Researcher: The target is the sugar 3,4-ketoisomerase QdtA cupin domain-containing protein from Salibacter: MNGIVVKKLSEIGQNENGSTFGLATRPAEGFIVAQRKKGSKSGGHYHKGNSATKNPEILILTSGSAKVYGSDRKTGETFHHEVEAPVELNIYPNVIHTVEALTDISFIEFNSLDEHKADTFYDD

The starting nanobody, numbered sequentially, is: QVQLVESGGGLVQAGGSLRLSCAASGRTSSIGAMGWFRQAPGKERESVAAIDDSGSFTHYADSVKGRFTISRDNSKNTVYLQMNSLKPEDTAVYYCAATRSFDYYYEEDYQYWGQGTQVTVSS

A model of the two together, with the target as the first chain:
Amino acid sequence: MNGIVVKKLSEIGQNENGSTFGLATRPAEGFIVAQRKKGSKSGGHYHKGNSATKNPEILILTSGSAKVYGSDRKTGETFHHEVEAPVELNIYPNVIHTVEALTDISFIEFNSLDEHKADTFYDD
Amino acid sequence: QVQLVESGGGLVQAGGSLRLSCAASGRTSSIGAMGWFRQAPGKERESVAAIDDSGSFTHYADSVKGRFTISRDNSKNTVYLQMNSLKPEDTAVYYCAATRSFDYYYEEDYQYWGQGTQVTVSS
């Protein structure tokens, strides 16, 4: 499976106070919570999948709307998605990817900071 | 293959001002964000300020906020650090750095580094 895959989170409940969504996925020992201002870009990098948490990277948009785009470094195939929270993104190894905030956004990266730093790379 | 060359360092009295410049050459179209770091003797290098590729988003360390201003002139491939109200604790070697991406939160996000320019603030 290649590229950037957009997955709906399962709605597990709703009432007059709001909605609850669930994620059933691999065990994780940590995560990063990030907040970004409207108009900002994040990423422009790729992961090699040396860490299990980057094969694929799981990013959960928890609020706002974003454009998520990138390309496979080896094939040149491109990926473009406009997404609204709540949504899960799976980002596969060797995909250069960028998240552009269309509103103020918040998201969770399902990995520790050390795992992220150890498996983040840039093209020349 | 990007080279960064800092200039504008020197000796200044406390309360004074200094403007650092960092000229980029080589494959400058590949440069994303740019930033300034500093390292005082015996201390770890620390982030001072950063600016995104468009110049629209800036970040400052708490210790310099309100006193330092980062800016860039993309027509000259140059980033600046205007340093006002200088204090002796600002004494350090100042390094210019640049990323190839949109990440500029950590030192590890920066791939290109200048040689550094000395800033000494005397009391």

Modeller: All structures and binding effects here are computed estimates, untested by experiment.

Researcher: The first variant makes binder substitutions S56→T, F102→Y, Y105→Q and Y106→L. S56 has no steady contact. In CDR3, F102 rests against target residues 41–44 and T98, Y105 hydrogen-bonds to target R36, and Y106 touches target L113 and K117. Is the target held more firmly?

Modeller: Yes, more firmly in the prediction, so all four carry forward. Y102 keeps the packing and a backbone hydrogen bond with target G43, Q105 only grazes R36, and L106 retains just L113. These contacts don't explain the gain.

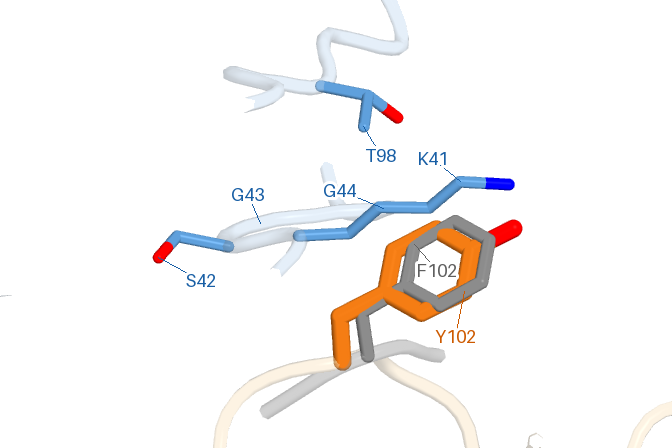
F102→Y, with the old side chain gray, the new one orange, and target residues 41–44 and T98 blue. These views use one predicted model apiece and draw its polar contacts as dashes; only those that persist from model to model count as bonds in the text.

Researcher: Binder R27 grazes target D124, Y102 covers the target's 41–44 stretch, and Q111 hydrogen-bonds to target Y122. What do R27→K, Y102→N and Q111→D do to affinity?

Modeller: They lower predicted affinity sharply, leaving no reliable binding position. Asparagine may be too small and polar to replace the ring, though the other substitutions could contribute.

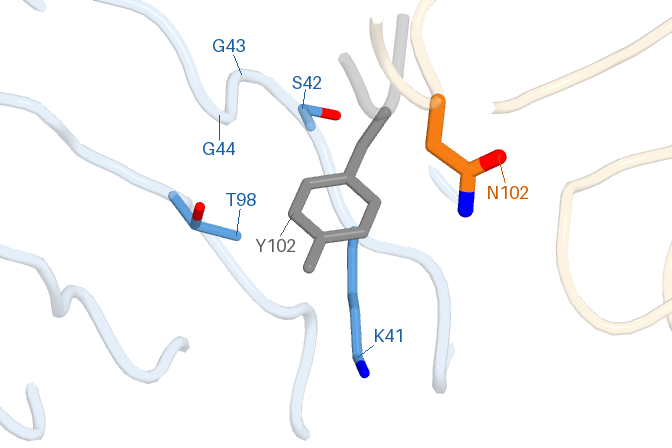
Y102→N beside target residues 41–44 and T98.

Researcher: Binder R100 and S101 touch target Y122, R100 also bonds to target D123's backbone, and D103 hydrogen-bonds to target G43 and H45. True or false: R100→S, S101→R, Y102→G and D103→P together would outperform the best design so far.

Modeller: False, they are predicted to underperform badly, with no dependable placement. Glycine removes the ring and proline restricts the backbone, plausibly disrupting the loop's fit.

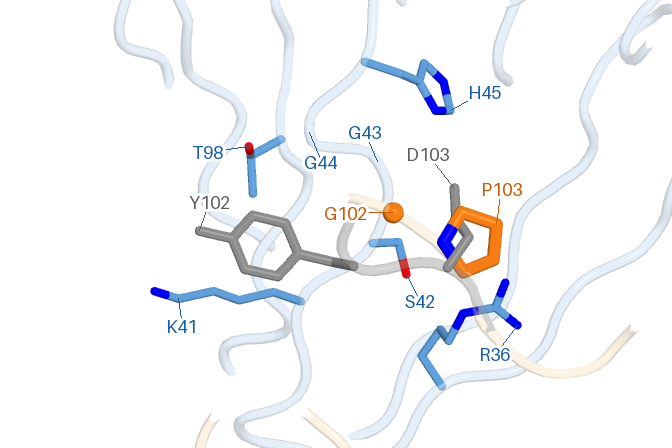
Y102→G and D103→P overlaid on the earlier pose, near target residues 41–45.

Researcher: Take S101→R, Y102→L and E108→G, where binder E108 forms a salt bridge with target K117. Is this variant worse at binding?

Modeller: Yes, far worse as modelled, and its contacts are uncertain. Leucine is hydrophobic but lacks tyrosine's flat face, and arginine may crowd position 101.

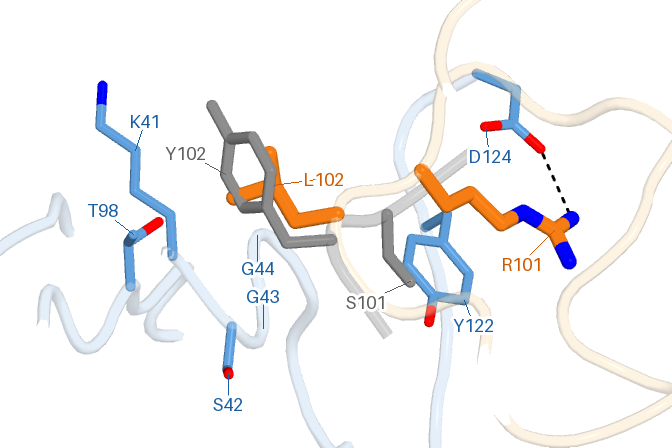
Y102→L and S101→R near target residues 41–44 and Y122.

Researcher: Binder Q105 skims target R36, and L106 leans on target L113. With R100→G, Y102→H, Q105→E and L106→Q, would the binder lose grip?

Modeller: Yes, its predicted grip loosens greatly, with no convincing complex. Histidine offers a smaller, more polar ring and glutamine replaces a hydrophobic contact, so packing may suffer twice.

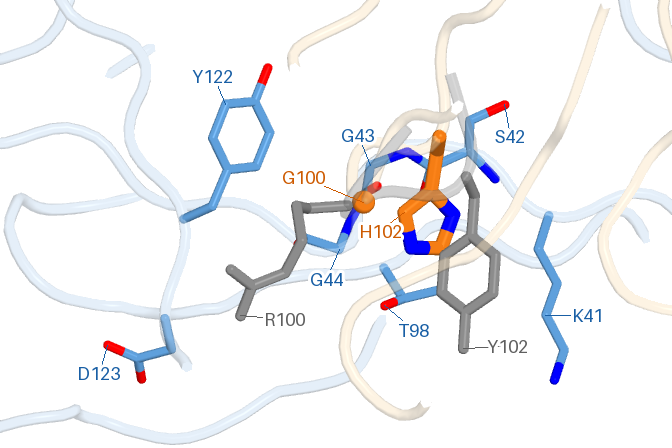
Y102→H and R100→G overlaid on the earlier pose, near target residues 41–44, Y122 and D123.

Researcher: Next come D53→A, S101→D and E108→S. Binder D53 has no steady partner, S101 touches target Y122, and E108 pairs with target K117. I'm curious whether this binds more firmly.

Modeller: Yes, firmer binding is predicted, making this the best design so far. D101 lies against target G43, G44 and Y122 and hydrogen-bonds to H45, which binder D103 releases. That closer fit may outweigh the lost salt bridge, as S108 only brushes K117 and A53 makes no steady contact. No substitution is isolated, though.

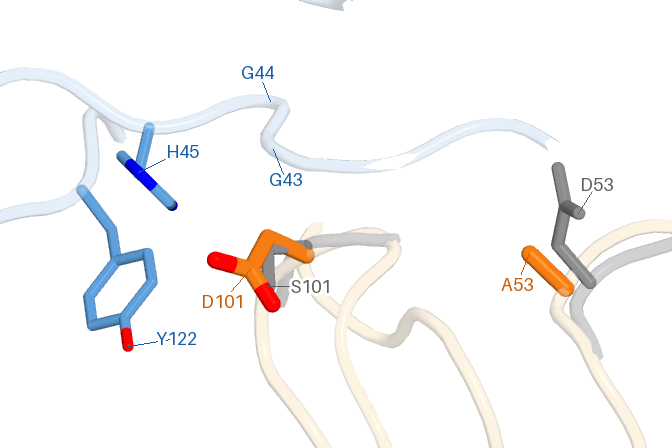
S101→D and D53→A, with target G43, G44, H45 and Y122.

Researcher: Binder D103 still bonds to target G43's backbone, beside the Y102 ring, and R27 skims target D124. How do R27→S, Y102→N and D103→H affect affinity?

Modeller: Computed affinity drops steeply, and the binder has no clear placement. Changing both neighbours probably disturbs their hold around G43.

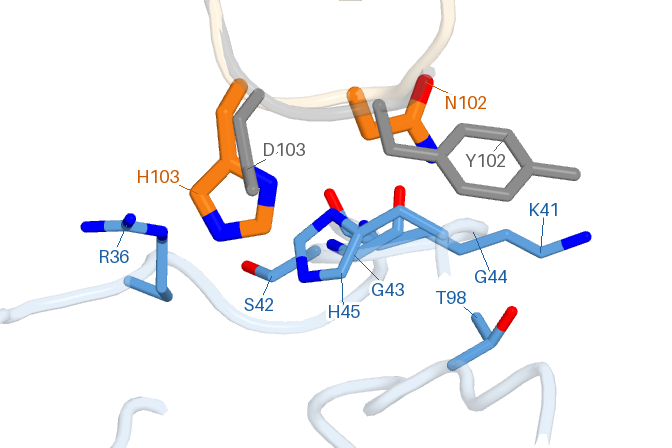
Y102→N and D103→H overlaid on the earlier pose, near target R36 and residues 41–45.

Researcher: D101→T alone replaces the binder's hydrogen-bond partner for target H45. True or false: it would outperform the best design so far.

Modeller: False, it is expected to bind far worse, with no trustworthy arrangement. Threonine lacks the carboxylate, and its branching near the backbone may fit poorly against the target's glycines.

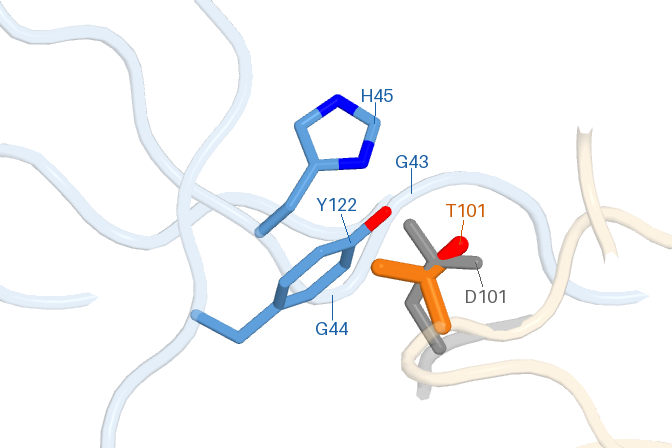
D101→T overlaid on the earlier pose, near target G43, G44, H45 and Y122.

Researcher: Binder R100 and Q111 both touch target Y122. Is a variant with R27→H, R100→I, Y102→L and Q111→Y worse at binding?

Modeller: Yes, much worse by prediction, and its interface is unresolved. Leucine again seems a poor stand-in for the ring, although the accompanying substitutions cloud that inference.

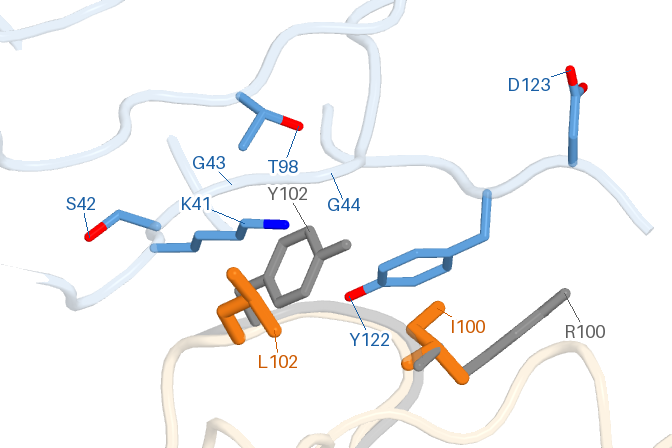
Y102→L and R100→I overlaid on the earlier pose, near target residues 41–44 and Y122.

Researcher: In CDR2, F57 rests on target K37, G39 and S40. Would F57→L, with Y102→K, D103→N and L106→I in CDR3, cost the binder grip?

Modeller: Yes, the modelled grip weakens greatly, with no credible docking. Removing both aromatic rings probably sacrifices packing along target residues 37–44.

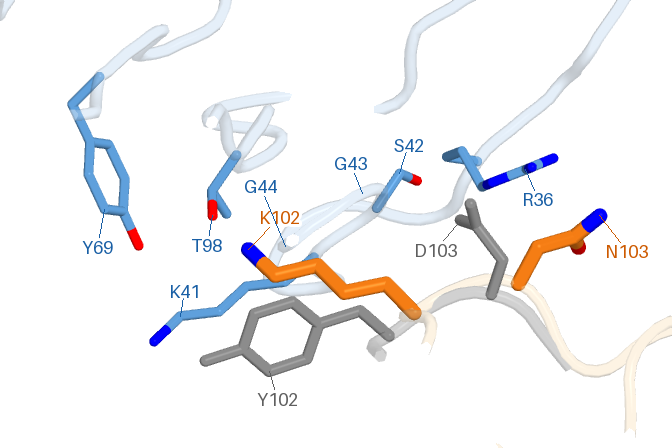
Y102→K and D103→N overlaid on the earlier pose, near target R36, residues 41–44 and T98.

Researcher: Q111→G removes a binder side chain that touches target Y122. Does that leave the target bound more firmly?

Modeller: Yes, more firmly according to the prediction, and it joins the best design so far. G111 makes no steady contact, so direct packing doesn't explain it. Glycine may let the base of CDR3 settle more favorably.

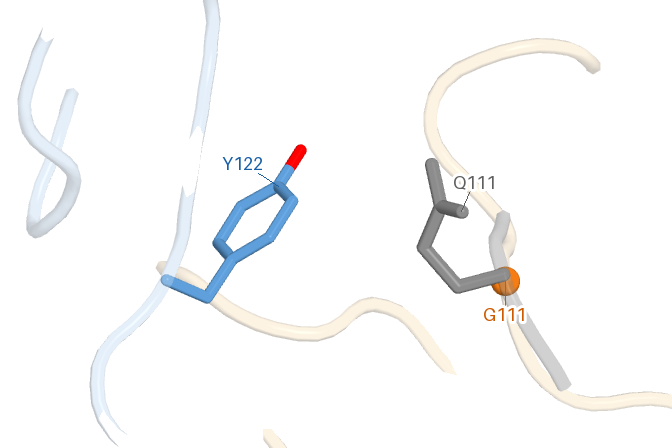
Q111→G beside target Y122.

Researcher: Binder R27 now hydrogen-bonds to target D124's backbone, and Q105 to target R36. What do R27→D, R100→H, Y102→R and Q105→Y do to affinity?

Modeller: They cut predicted affinity severely, and no reliable contacts emerge. Besides the lost ring at 102, aspartate at 27 might repel target D124.

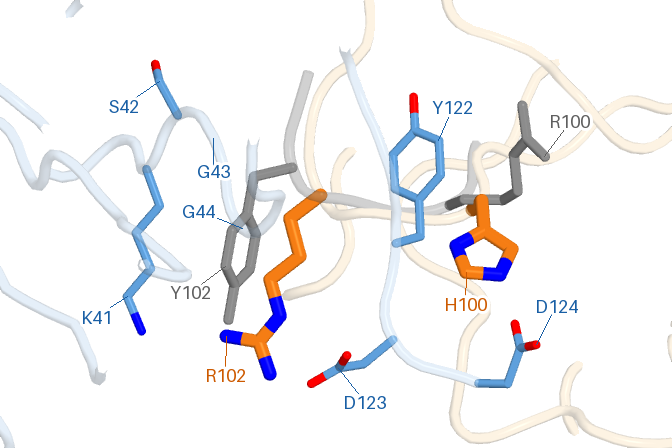
Y102→R and R100→H overlaid on the earlier pose, near target residues 41–44 and 122–124.

Researcher: Binder L106 sits against target L113. True or false: L106→F would outperform the best design so far.

Modeller: False, they tie in predicted binding, so leucine stays. F106 also touches L113, while binder Q105 loses its hydrogen bond to target R36. Either hydrophobic side chain appears adequate.

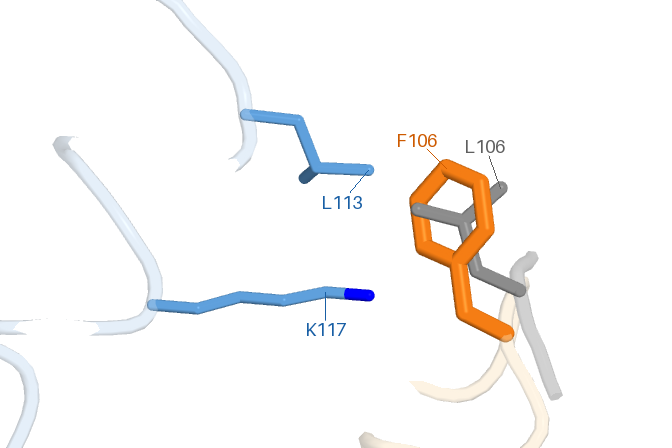
L106→F beside target L113 and K117.

Researcher: Y102→V changes only the binder ring lying across target residues 41–44 and T98. Is it worse at binding?

Modeller: Yes, far worse in the prediction, without a well-defined complex. Valine could still offer a backbone hydrogen bond, but is probably too short and branched to cover this surface.

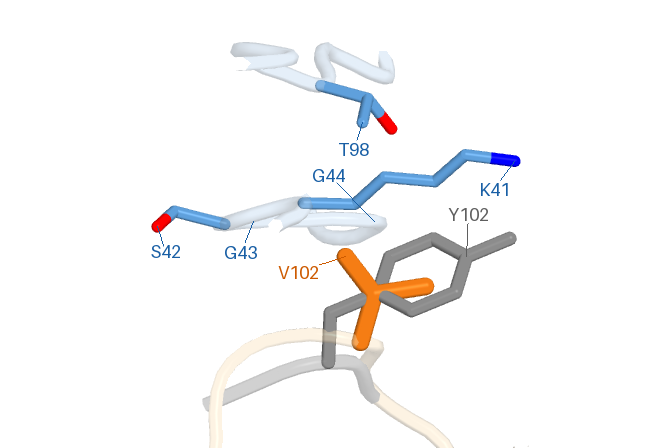
Y102→V beside target residues 41–44 and T98.

Researcher: Binder A53 and G111 lack steady contacts, while D101 bonds to target H45. Would A53→P, D101→G and G111→D loosen the grip?

Modeller: Yes, a large loss is predicted. G101 only grazes target G43, G44 and Y122, D111 skims Y122, and P53 has no steady partner. Binder D103 gains contact with target S42, apparently too little to offset the losses at 101.

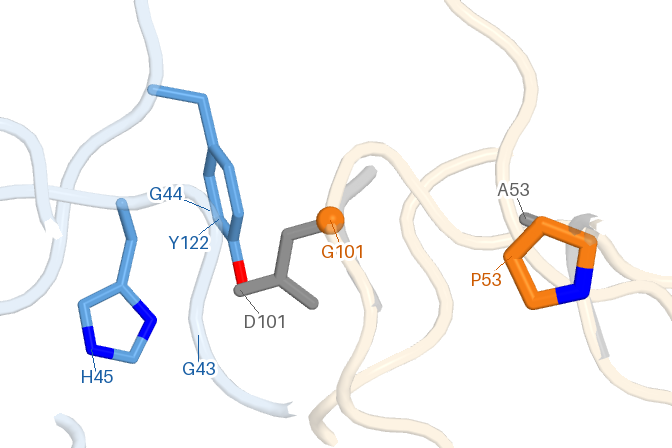
D101→G and A53→P, with target G43, G44, H45 and Y122.

Researcher: Y102→G alone removes the binder side chain covering target residues 41–44 and T98. Is the target held more firmly?

Modeller: No, far less firmly as computed, and the binder's position becomes uncertain. Backbone alone seems insufficient, since the ring probably supplies packing and steadies the loop.

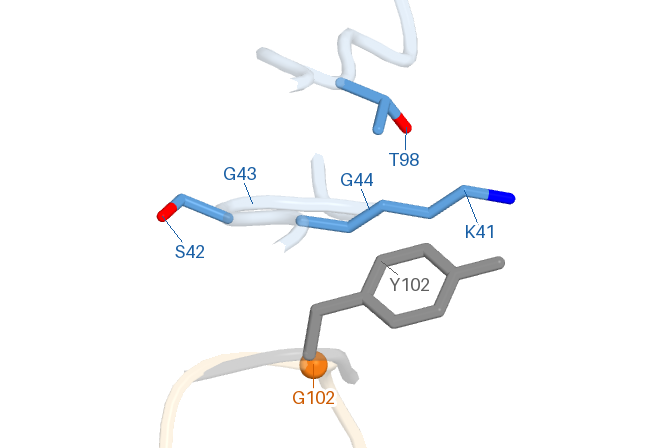
Y102→G overlaid on the earlier pose, near target residues 41–44 and T98.

Researcher: Binder S30, in CDR1, has no steady contact, whereas D101 engages target H45 and L106 meets target L113. What do S30→R, D101→G, L106→F and G111→D do to affinity?

Modeller: They lower predicted affinity. R30 touches target D124 and hydrogen-bonds to its backbone, F106 keeps L113, and D111 has no steady partner. The bonds to target H45 and R36 disappear, and R30 may only partly compensate.

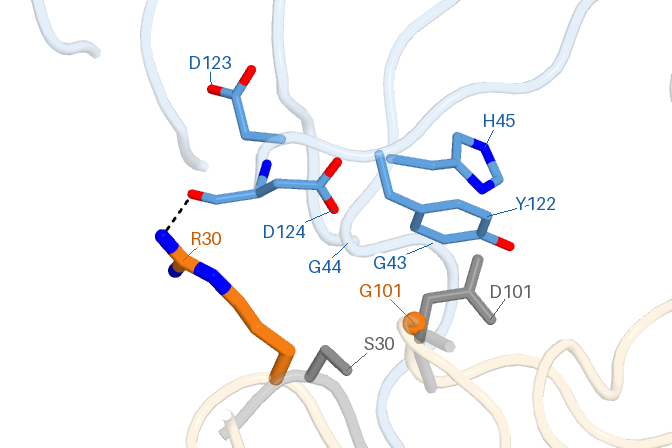
D101→G and S30→R near target residues 43–45 and 122–124.

Researcher: Which design is best overall?

Modeller: The one carrying D53→A, S56→T, S101→D, F102→Y, Y105→Q, Y106→L, E108→S and Q111→G. It is predicted to bind far better than the start, with moderate confidence in its interface: QVQLVESGGGLVQAGGSLRLSCAASGRTSSIGAMGWFRQAPGKERESVAAIDASGTFTHYADSVKGRFTISRDNSKNTVYLQMNSLKPEDTAVYYCAATRDYDYQLESDYGYWGQGTQVTVSS

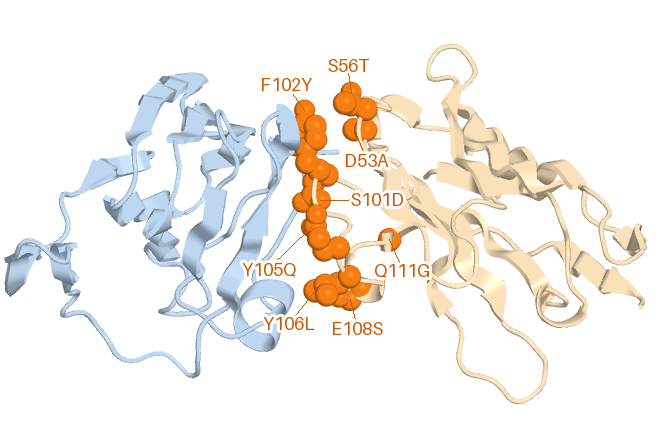
The final complex, target pale blue and binder pale orange, with side chains changed from the start as orange spheres.

Researcher: What does this target want from a binder?

Modeller: The predictions favor a CDR3 fitted closely to target residues 41–45, where glycines leave the backbone accessible. Binder position 102 does best with tyrosine or phenylalanine. Every variant with anything else there fares far worse, although only valine and glycine are tested alone. At 101, the predictions favor aspartate reaching target H45 and argue against threonine, and probably glycine, while D103 bonds to target G43's backbone.

Around that core, the best design keeps F57 against target K37, G39 and S40, R100 against target Y122, and hydrogen bonds from R27 and Q105 to target D124 and R36, though their separate contributions are untested. Leucine or phenylalanine suits binder position 106, and glycine beats glutamine at 111. The salt bridge to target K117 appears expendable, whereas the aromatic ring at 102 does not.